# Antibody Fv variants against a pentatricopeptide repeat protein

The target was a pentatricopeptide repeat-containing protein from Acereae, possibly a single domain of it.

Target sequence: MEKREVRPNIVTYNVLIDGYGKIDNLEEAKWLFEEMEEKGVRLDTIVYNTLIDGYYKKGNLEEANRQFEEMEKKGVRYDTVTYTTLIDGYDKIGNLEEENRLFKGMEKRGVRPNVVTCNVLIDGYGKKGKLEEAKQLFKEMENIGVRLDTIAYNTLIYEYRKKRT

Starting Fv, with VH and VL each numbered sequentially: VH: EVQLVQSGAEVKKPGASVKVSCKASGFDITTREMHWVRQRPGQGLEWIGWIEASIGKAMFDPKFQGKARITVDASISTAYLELSRLRSDDTAVYYCSRSPLTYWGQGTLVTVSS VL: AVVMTQTPLSLPVTLGQPASISCKSSQSLVFINGISIFNWFQQRPGQSPKRLIYLVSNRDSGVPDRFSGSGSGTDFTLKISRVEAEDLGVYYCWQRSNGLSTFGQGTKLEIK

Computed backbone of the complex, before any changes:
């Protein structure tokens, strides 16, 4: 298919992945992604996750979510990191409805949650006083083999109960 | 395919305002920076500024601050450059382009004379 | 404000001979891990600018391989290995940093 391209290679994209924690001006990072898109370089899940994480760390959850939507428009597969980053972003602003929507989407696509995903959701349920849902999630994650810290979980639930009283 | 088509030539008197349009096709205008660049007769290119409607951000070269305004009407896929308090040395061709500056409009001549 | 200084401003050439244009920035243009958002543009008489080189050294689609860009930090160069008649016009360096852009003054490539 690709006969002999001297196309913009993957170097720009690797450089962004390697240095994503150092990106101060996300508009310049987006400029580099636009350069790759103009040359027909297909951006993958790792590149989009890097951009989403950058927006998340700068507190721009709206733009992080736009990148998530762009992934679907372009047919780029979501993974555990994609979902967990956004779920954590919504947890930090207290939006449990969006956390649940993303978790359900994760489940529908067969994307497996990890320990971080589960801990963030448990925190979200706890902050809303939904302790039975948090307990149910803990049990379900253990049943599918996600190893959670039982001591840390019990401590967290105790603290949420204490705050409700 | 990506295209940028600009409005026609304009003649203005000193002190007036002008609004140049740049109609985009082939992409969502709100997701790219829309840039404006001018070129005065016999002179080089001067970057004016950009807007990205999806994030609500615009930036300008300091010498155009307060002189130029850039807007986007997403419903008709059109970017605008508005220049106020025109002077004769604002006579120039004005170009639009989208990031990363691979596609350019055809240019709009604005002539300011009394 | 980043100032881009091109030399020479006028470059008379003989067709078939090489040409070289220098651009110096007033500040280092390193963005991340050695990348500089630095381009070369060509403008033929009566036409819109055309991007030739992006990210210092990458040719855009359809740009002949006789054009090459190089440089880093503050010093950048555009080379044409053999000037052809279609190459005559004005060449601009350009940079972007911190959301702001600037062009060089332009270099007119003209017949000697």
């Amino acid at each position: 298919m690709e006969k002999r391209e001297v196309r913009p290679n993957i170097v720009t994209y690797n450089v962004l992945i390697d240095g994503y924690g150092k990106i101060d001006n996300l508009e310049e990072a987006k400029w580099l992604f636009e350069e790759m898109e103009e040359k027909g370089v297909r951006l993958d899940t790792i590149v989009y996750n890097t951009l989403i994480d950058g927006y998340y760390k700068k507190g721009n959850l709206e733009e992080a979510n736009r990148q998530f939507e762009e992934m679907e428009k372009k047919g780029v597969r979501y993974d555990t990191v994609t979902y967990t980053t956004l779920i954590d972003g919504y947890d930090k602003i207290g939006n449990l409805e969006e956390e649940n929507r993303l978790f359900k989407g994760m489940e529908k696509r067969g994307v497996r949650p990890n320990v971080v995903t589960c801990n963030v959701l448990i925190d979200g349920y706890g902050k809303k006083g939904k302790l039975e849902e948090a307990k149910q999630l803990f049990k379900e994650m253990e049943n599918i083999g996600v190893r959670l810290d039982t001591i840390a979980y019990n401590t967290l639930i105790y603290e949420y109960r204490k705050k409700r009283t | 395919e990506v295209q940028l088509v600009q409005s026609g030539a304009e003649v203005k008197k000193p002190g007036a305002s002008v609004k140049v349009s740049c109609k985009a096709s082939g992409f969502d205008i709100t997701t790219r920076e829309m840039h404006w660049v001018r070129q005065r007769p016999g002179q080089g290119l001067e970057w004016i500024g950009w807007i990205e409607a999806s994030i609500g951000k615009a930036m300008f070269d300091p010498k155009f601050q307060g002189k130029a305004r850039i807007t986007v009407d997403a419903s008709i896929s059109t970017a605008y450059l508005e220049l106020s308090r025109l002077r004769s040395d604002d006579t120039a061709v004005y170009y639009c382009s989208r990031s990363p500056l691979t596609y350019w409009g055809q240019g709009t001549l604005v002539t300011v004379s009394s | 404000a980043v100032v881009m200084t091109q030399t020479p401003l006028s470059l008379p050439v003989t067709l078939g001979q090489p040409a070289s244009i220098s651009c110096k920035s007033s500040q280092s243009l390193v963005f991340i891990n050695g990348i500089s958002i630095f381009n070369w543009f060509q403008q033929r008489p009566g036409q819109s600018p055309k991007r030739l080189i992006y990210l210092v050294s990458n040719r855009d689609s359809g740009v002949p391989d006789r054009f090459s860009g190089s440089g880093s930090g503050t010093d950048f160069t555009l080379k044409i290995s053999r000037v052809e008649a279609e190459d005559l016009g004005v060449y601009y360096c350009w940079q972007r940093s911190n959301g702001l852009s600037t062009f060089g003054q332009g270099t007119k490539l003209e017949i000697k």

Nothing here was measured in an experiment; all structures and effects on binding were computational predictions.

## CDR-H3 and the neighboring loops

The first mutant combined P to R at VH position 100 with three VL changes: Y to L at position 54, S to W at position 61 and R to N at position 96. The calculation strongly disfavored it. In the parent, VH P100 lay against target W31, E34, E35 and E38, while VL Y54 covered target P8, E35 and K39. VL R96 rested on target W31 and formed a salt bridge with E28, and VL S61 only grazed target K39. The mutant had no reliable predicted pose, so no single change could be blamed. Arginine might seem suited to those glutamates, but it may have been too large for the proline's space.

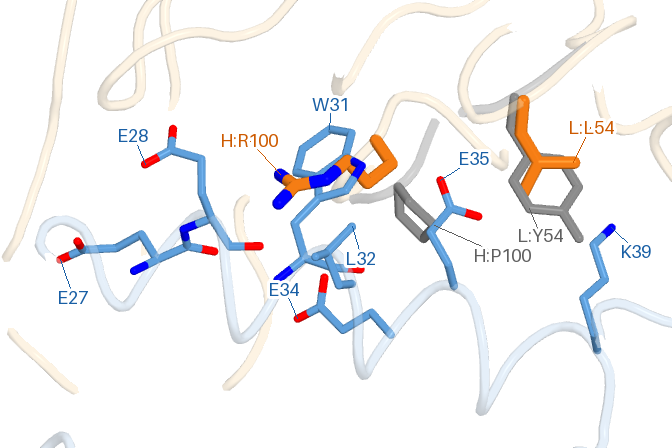
VH P to R at position 100 and VL Y to L at position 54, overlaid on the parent's pose near target W31, E35 and K39, with old side chains gray, new ones orange and target residues blue. Here and below, any dashes link polar atoms that lie close in one sampled model; the discussion ignores those that don't recur across predictions.

Next came two changes in CDR-L1, I to V at VL position 35 and I to R at VL position 37. The calculation rated the pair about level with the parent, which was kept. VL V35 touched target L16 instead of V15. VL R37 gained a salt bridge with target E28 and still met W31, but gave up the isoleucine's contact with L32. VL N33 also lost its hydrogen bond to target D18, and VL R96 its packing on E28. The new charge pair may simply have offset those losses.

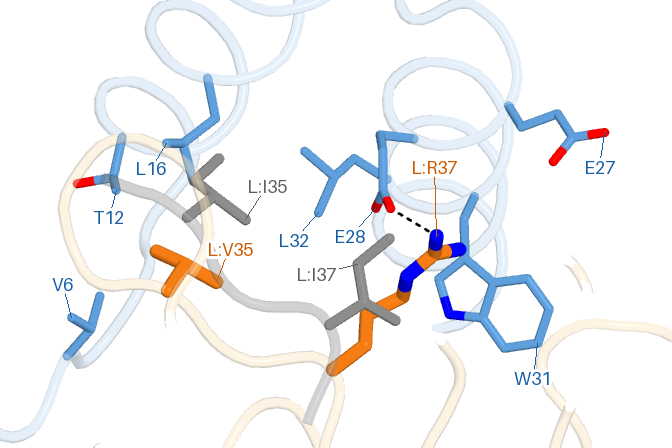
VL I to R at position 37 and I to V at position 35, with target L16, E28, W31 and L32.

Another mutant carried I to F at VH position 55, P to E at VH position 100, N to L at VL position 33 and N to H at VL position 98. It was heavily disfavored. The parent's VH I55 sat against target E63, and VL N33 and N98 made hydrogen bonds to target D18 and N25, respectively. No dependable pose emerged to show what replaced these contacts. A glutamate at VH 100, beside target E34, E35 and E38, was a plausible source of repulsion, although it was not tested alone.

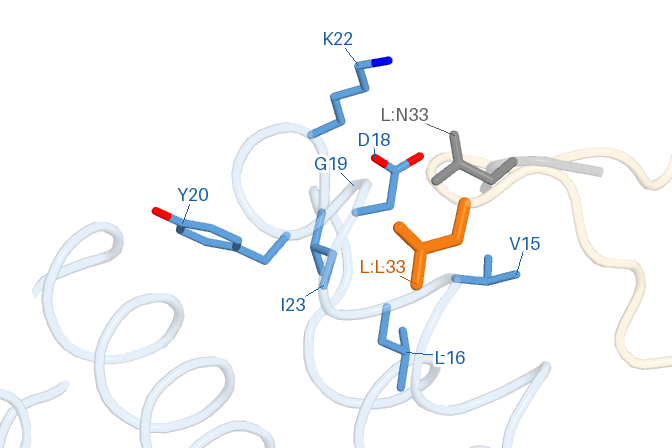
VL N to L at position 33, overlaid on the parent's pose near target D18, G19 and K22.

## Around target W31

E to Q at VH position 33 was paired with G to Q at VH position 56. This mutant was favored by the calculation and became the parent. VH E33 had packed against target W31, whereas Q33 only brushed W31 and E27. Position 56 had no steady contact as either residue. The contacts therefore did not explain the gain. Removing a negative charge near target E27 may have helped, but the two changes were not separated.

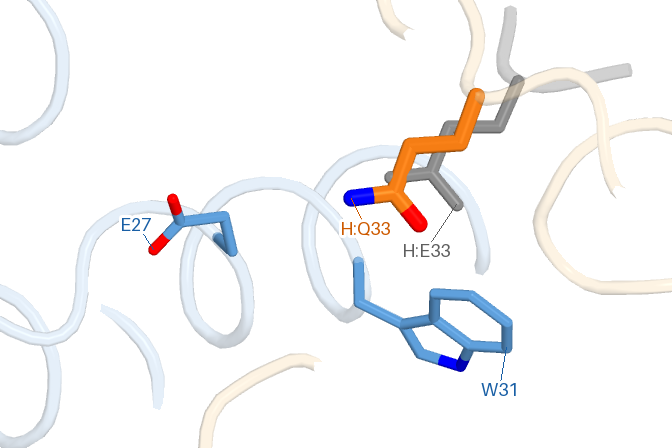
VH E to Q at position 33, with target E27 and W31.

With L to V at VH position 101 and W to F at VL position 94, the calculation showed no clear preference, and the parent stayed. Both positions packed against target W31 before and after. Somewhat smaller hydrophobic side chains apparently still covered the indole ring adequately.

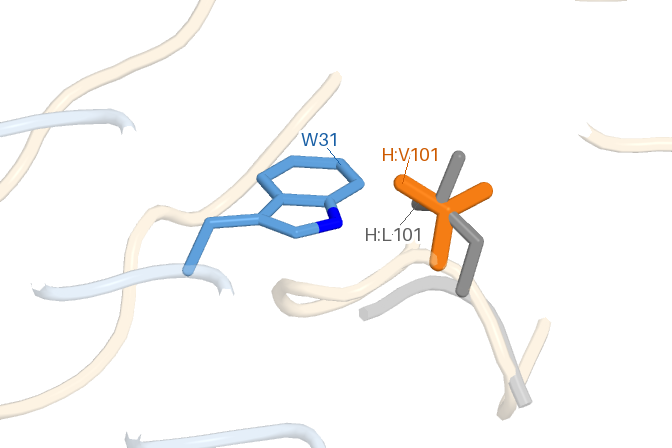
VH L to V at position 101, with target W31.

On its own, P to Y at VH position 100 was disfavored. The tyrosine hydrogen-bonded to target E28, including its backbone, and packed against E28, W31, L32 and E35, but it lost the proline's contacts with E34 and E38. The pose shifted as well. VH Q33, W50 and E52 gained contacts with target W31, while VH H35 left it, VH W50 left target E27, and VH T31 lost its backbone hydrogen bond to target K30. The large ring seemed to fit only by displacing the Fv, at a cost its new bonds did not repay.

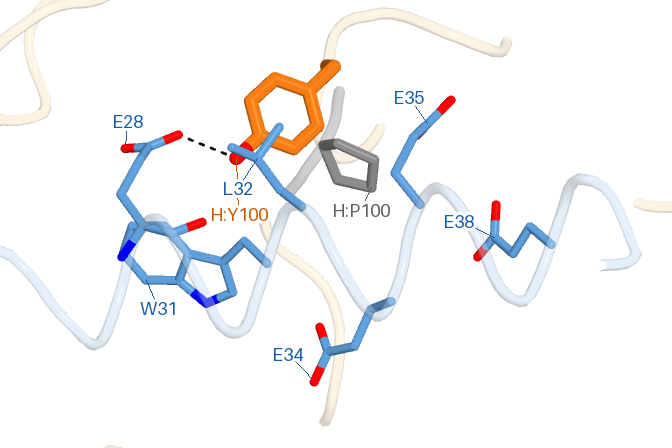
VH P to Y at position 100, with target E28, W31, L32, E34, E35 and E38.

## Polar contacts near target E38 and E28

R to H at VH position 32, together with N to L at VL position 98, was neither favored nor disfavored, and was not adopted. VH H32 still packed on target E34 but lacked the arginine's salt bridges to E34, E37 and E38. VL N98 had by then only skimmed target N25 and E28, while L98 made a backbone hydrogen bond to E28. Either the salt bridges contributed little, as is common for solvent-exposed ones, or the VL change compensated.

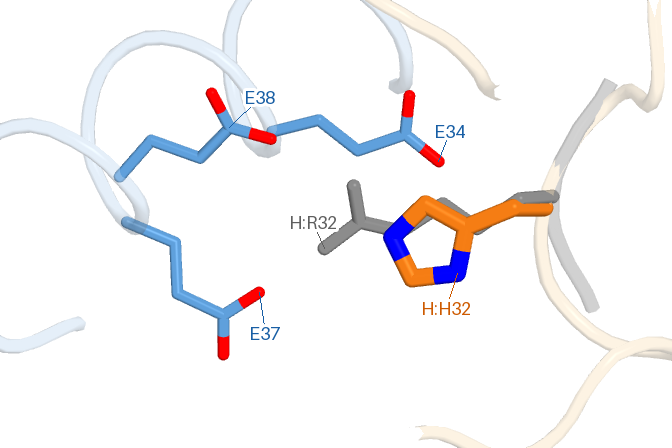
VH R to H at position 32, with target E34, E37 and E38.

The following mutant had T to F at VH position 102 and, in VL, Y to F at position 54, S to D at position 57 and N to P at position 98. The calculation was essentially indifferent, so the parent was retained. VH F102 lost the threonine's hydrogen bond to target E38 and hardly reached that residue. VL F54 lay on target E35 and K39 just as the tyrosine had, suggesting that this packing needed no hydroxyl. VL 57 stayed clear of the target and VL 98 remained marginal, while VH S54 gained a contact with target R66.

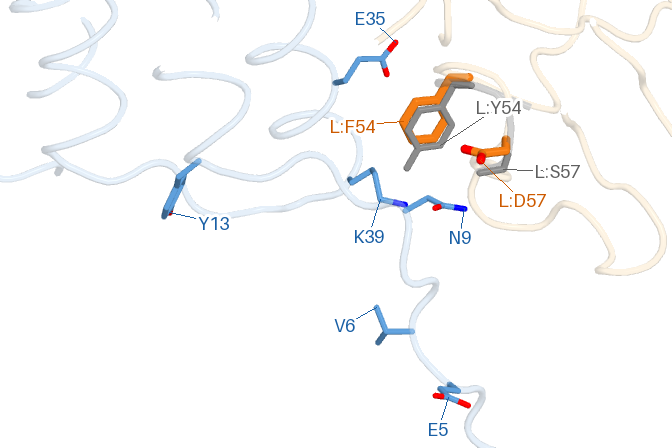
VL Y to F at position 54 and S to D at position 57, with target E5, V6, E35 and K39.

## CDR-L1 and the heavy-chain loops

A single change, G to L at VL position 34, was favored by the calculation and carried forward. The glycine had made no steady contact, whereas the leucine packed against target L16. This came despite VH K57 losing its packing on target E27 and VL Y54 its packing on E35. Covering a hydrophobic part of the target's helix was a likely reason, although replacing a flexible glycine could also have reshaped the loop.

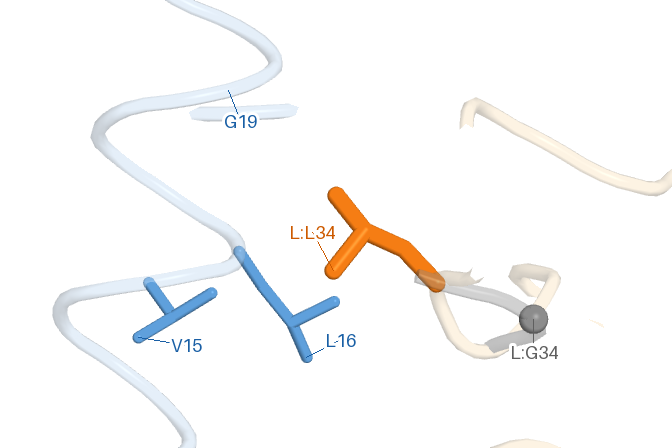
VL G to L at position 34, with target V15, L16 and G19.

Then Q to E at VH position 33, M to I at VH position 34 and I to L at VH position 55 were combined with L to G at VL position 34. The calculation disfavored the result. VH E33 packed on target W31 again, VH 34 stayed out of contact, and VH L55 kept the isoleucine's contacts with target Y55 and E63. VL G34 no longer reached target L16. Elsewhere, VL F31 and Y54 picked up target E28 and E35, respectively, and VH T102 lost its packing on E38. The two reversions undid changes from favored mutants, making them the likeliest causes.

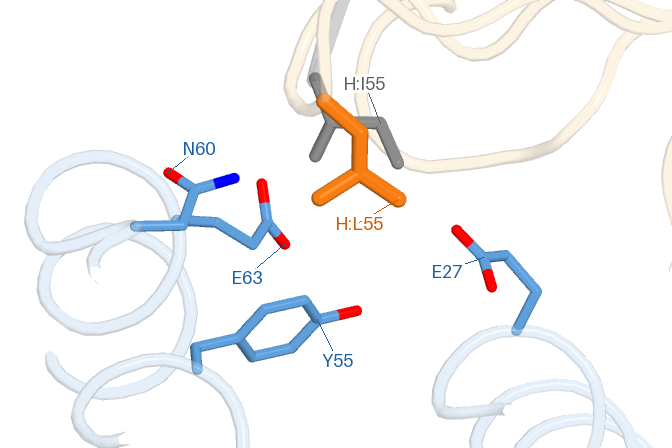
VH I to L at position 55, with target Y55, N60 and E63.

Three VH changes, R to Y at position 32, Q to V at position 33 and H to M at position 35, accompanied L to W at VL position 55. This combination was disfavored by a wide margin. In the parent, VH R32 paired with target E37 and E38, VH H35 and more loosely Q33 bordered target W31, and VL L55 rested on target L32. The mutant could not be placed with confidence. Crowding by the tryptophan or disruption around W31 could each have been responsible.

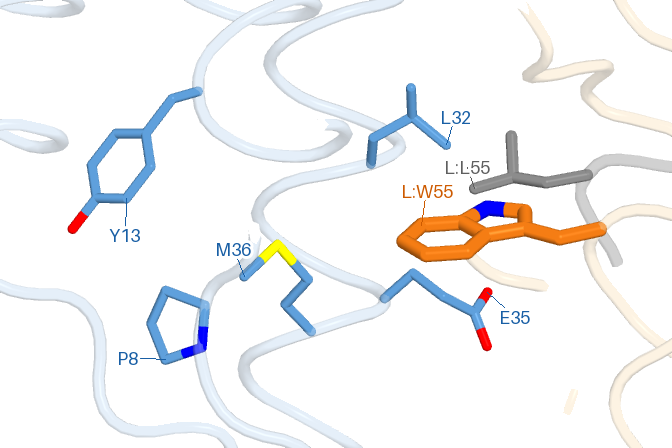
VL L to W at position 55, with target P8, Y13, L32, E35 and M36.

The next set was K to W at VH position 57, L to I at VH position 101, L to F at VL position 34 and D to N at VL position 60. It was disfavored by the calculation. VH W57 gave up the salt bridge to target E27, and VL N60 the one to target K39. VL F34 did not maintain the leucine's contact with target L16, while VH I101 stayed on W31. VL R96 gained a salt bridge to target E27, and close approaches between like charges at target K58 and K39 disappeared, but these apparently did not outweigh the losses.

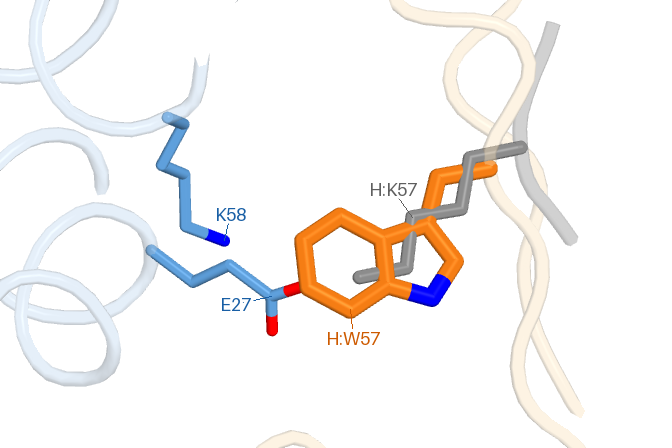
VH K to W at position 57, with target E27 and K58.

## CDR-H3 and the VL side of the interface

L to N at VH position 101, made alone, left the calculation's verdict about unchanged and was not kept. The asparagine packed on target W31 as the leucine had. VL L55 gained a contact with target Y13 and VL N98 a hydrogen bond to target N25, while VH T102 lost its packing on E38. Since valine and isoleucine had also kept the W31 contact, this position appeared tolerant of modestly sized side chains, even a polar one.

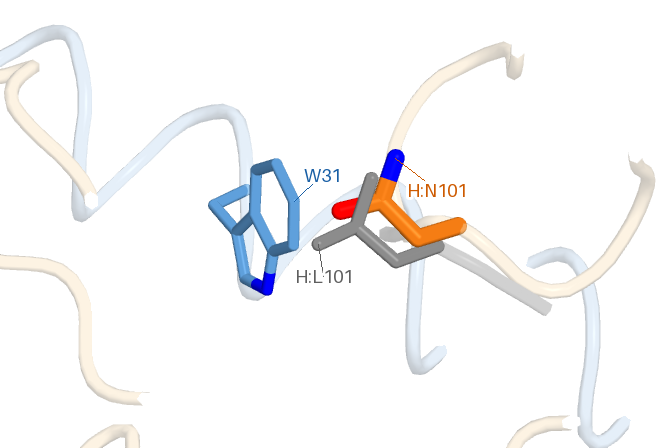
VH L to N at position 101, with target W31.

P to Y at VH position 100 was tried again, now with R to G at VL position 59. The calculation disfavored this mutant sharply. The parent's proline still lay against target W31, E34, E35 and E38, whereas VL R59 only grazed target E5. No credible pose was obtained. The tyrosine was the main suspect given its earlier result, though the glycine or the altered parent may have added to the penalty.

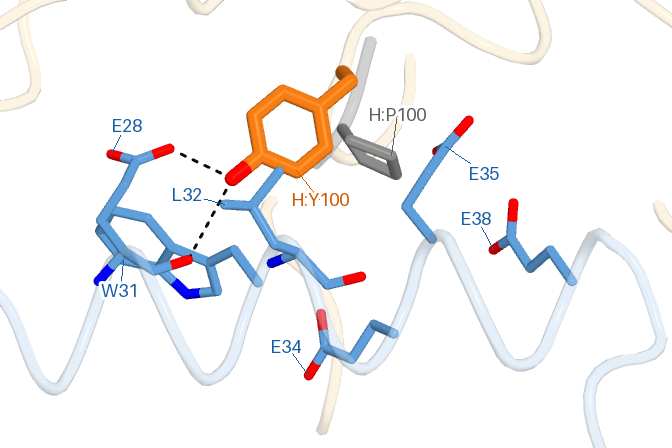
VH P to Y at position 100, shown with target W31, E34, E35 and E38.

M to I at VH position 34 was also combined with three VL changes: F to H at position 31, I to L at position 37 and R to L at position 59. Favored by the calculation, this mutant replaced the parent. VL H31 lost the phenylalanine's contacts with target Y20 and I23. VL L37, however, reached Y20, keeping E28 and L32 while leaving W31, and the unchanged VL I32 settled onto target V15, L16 and G19. VH I34 made no steady contact, and VL L59 only brushed target R7. Better seating of CDR-L1 on the hydrophobic helix face was a reasonable explanation, but no change could be credited individually.

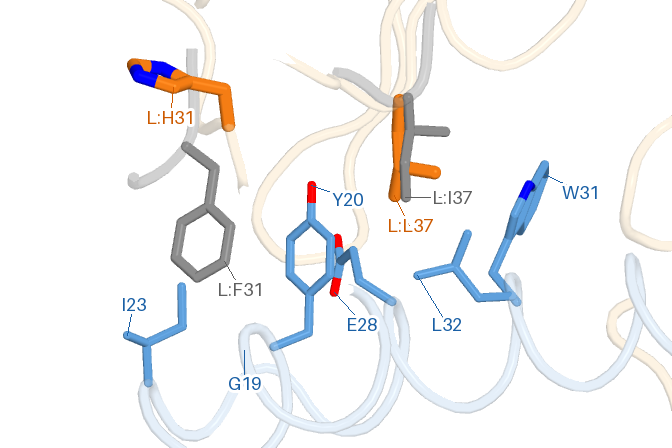
VL I to L at position 37 and F to H at position 31, with target Y20, I23, E28, W31 and L32.

## What this target wants

That last mutant was the best design overall, strongly favored over the start and with a confidently predicted interface. In VH it carried E to Q at position 33, M to I at position 34 and G to Q at position 56. In VL it carried F to H at position 31, G to L at position 34, I to L at position 37 and R to L at position 59.

Final Fv: VH: EVQLVQSGAEVKKPGASVKVSCKASGFDITTRQIHWVRQRPGQGLEWIGWIEASIQKAMFDPKFQGKARITVDASISTAYLELSRLRSDDTAVYYCSRSPLTYWGQGTLVTVSS VL: AVVMTQTPLSLPVTLGQPASISCKSSQSLVHINLISLFNWFQQRPGQSPKRLIYLVSNLDSGVPDRFSGSGSGTDFTLKISRVEAEDLGVYYCWQRSNGLSTFGQGTKLEIK

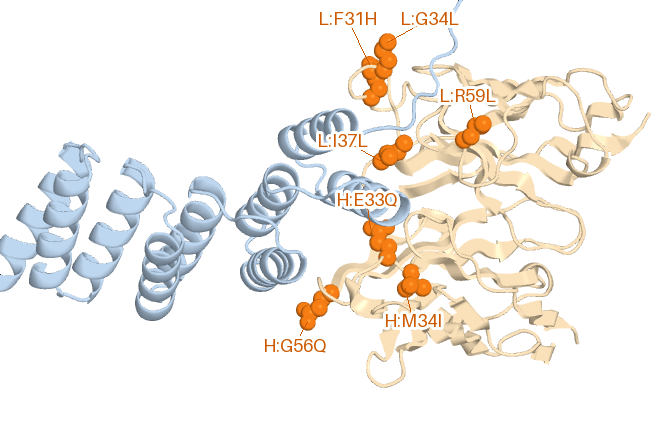
The final complex, with the target pale blue, the Fv pale orange and side chains that differ from the start as orange spheres.

The predictions favored enclosing target W31 with VH H35, S99, P100 and L101 and VL W94 and R96. Compact proline suited VH 100, where every mutant with a larger or charged residue was disfavored. VH 101 accepted valine or asparagine, and VL 94 accepted phenylalanine.

They also favored aliphatic side chains against target V15, L16, G19, Y20 and L32, supplied by VL V30, I32, I35, L37 and L55. Leucine at VL 34 was the only change favored in isolation, although its L16 contact was not among the main contacts of the final model.

Around these patches, the best design kept complementary charges: VH K57 with target E27, VH E52 with K30, VH R32 and R98 with E38, VL R96 with E28, VL R51 with E35 and VL D60 with K39. None was tested alone, and VH R32 appeared replaceable. On these predictions, the things to avoid were bulk at VH 100, a return to glycine at VL 34 and, more tentatively, negative charge at VH 33 or 100 and removing several salt bridges on different sides of the interface at once.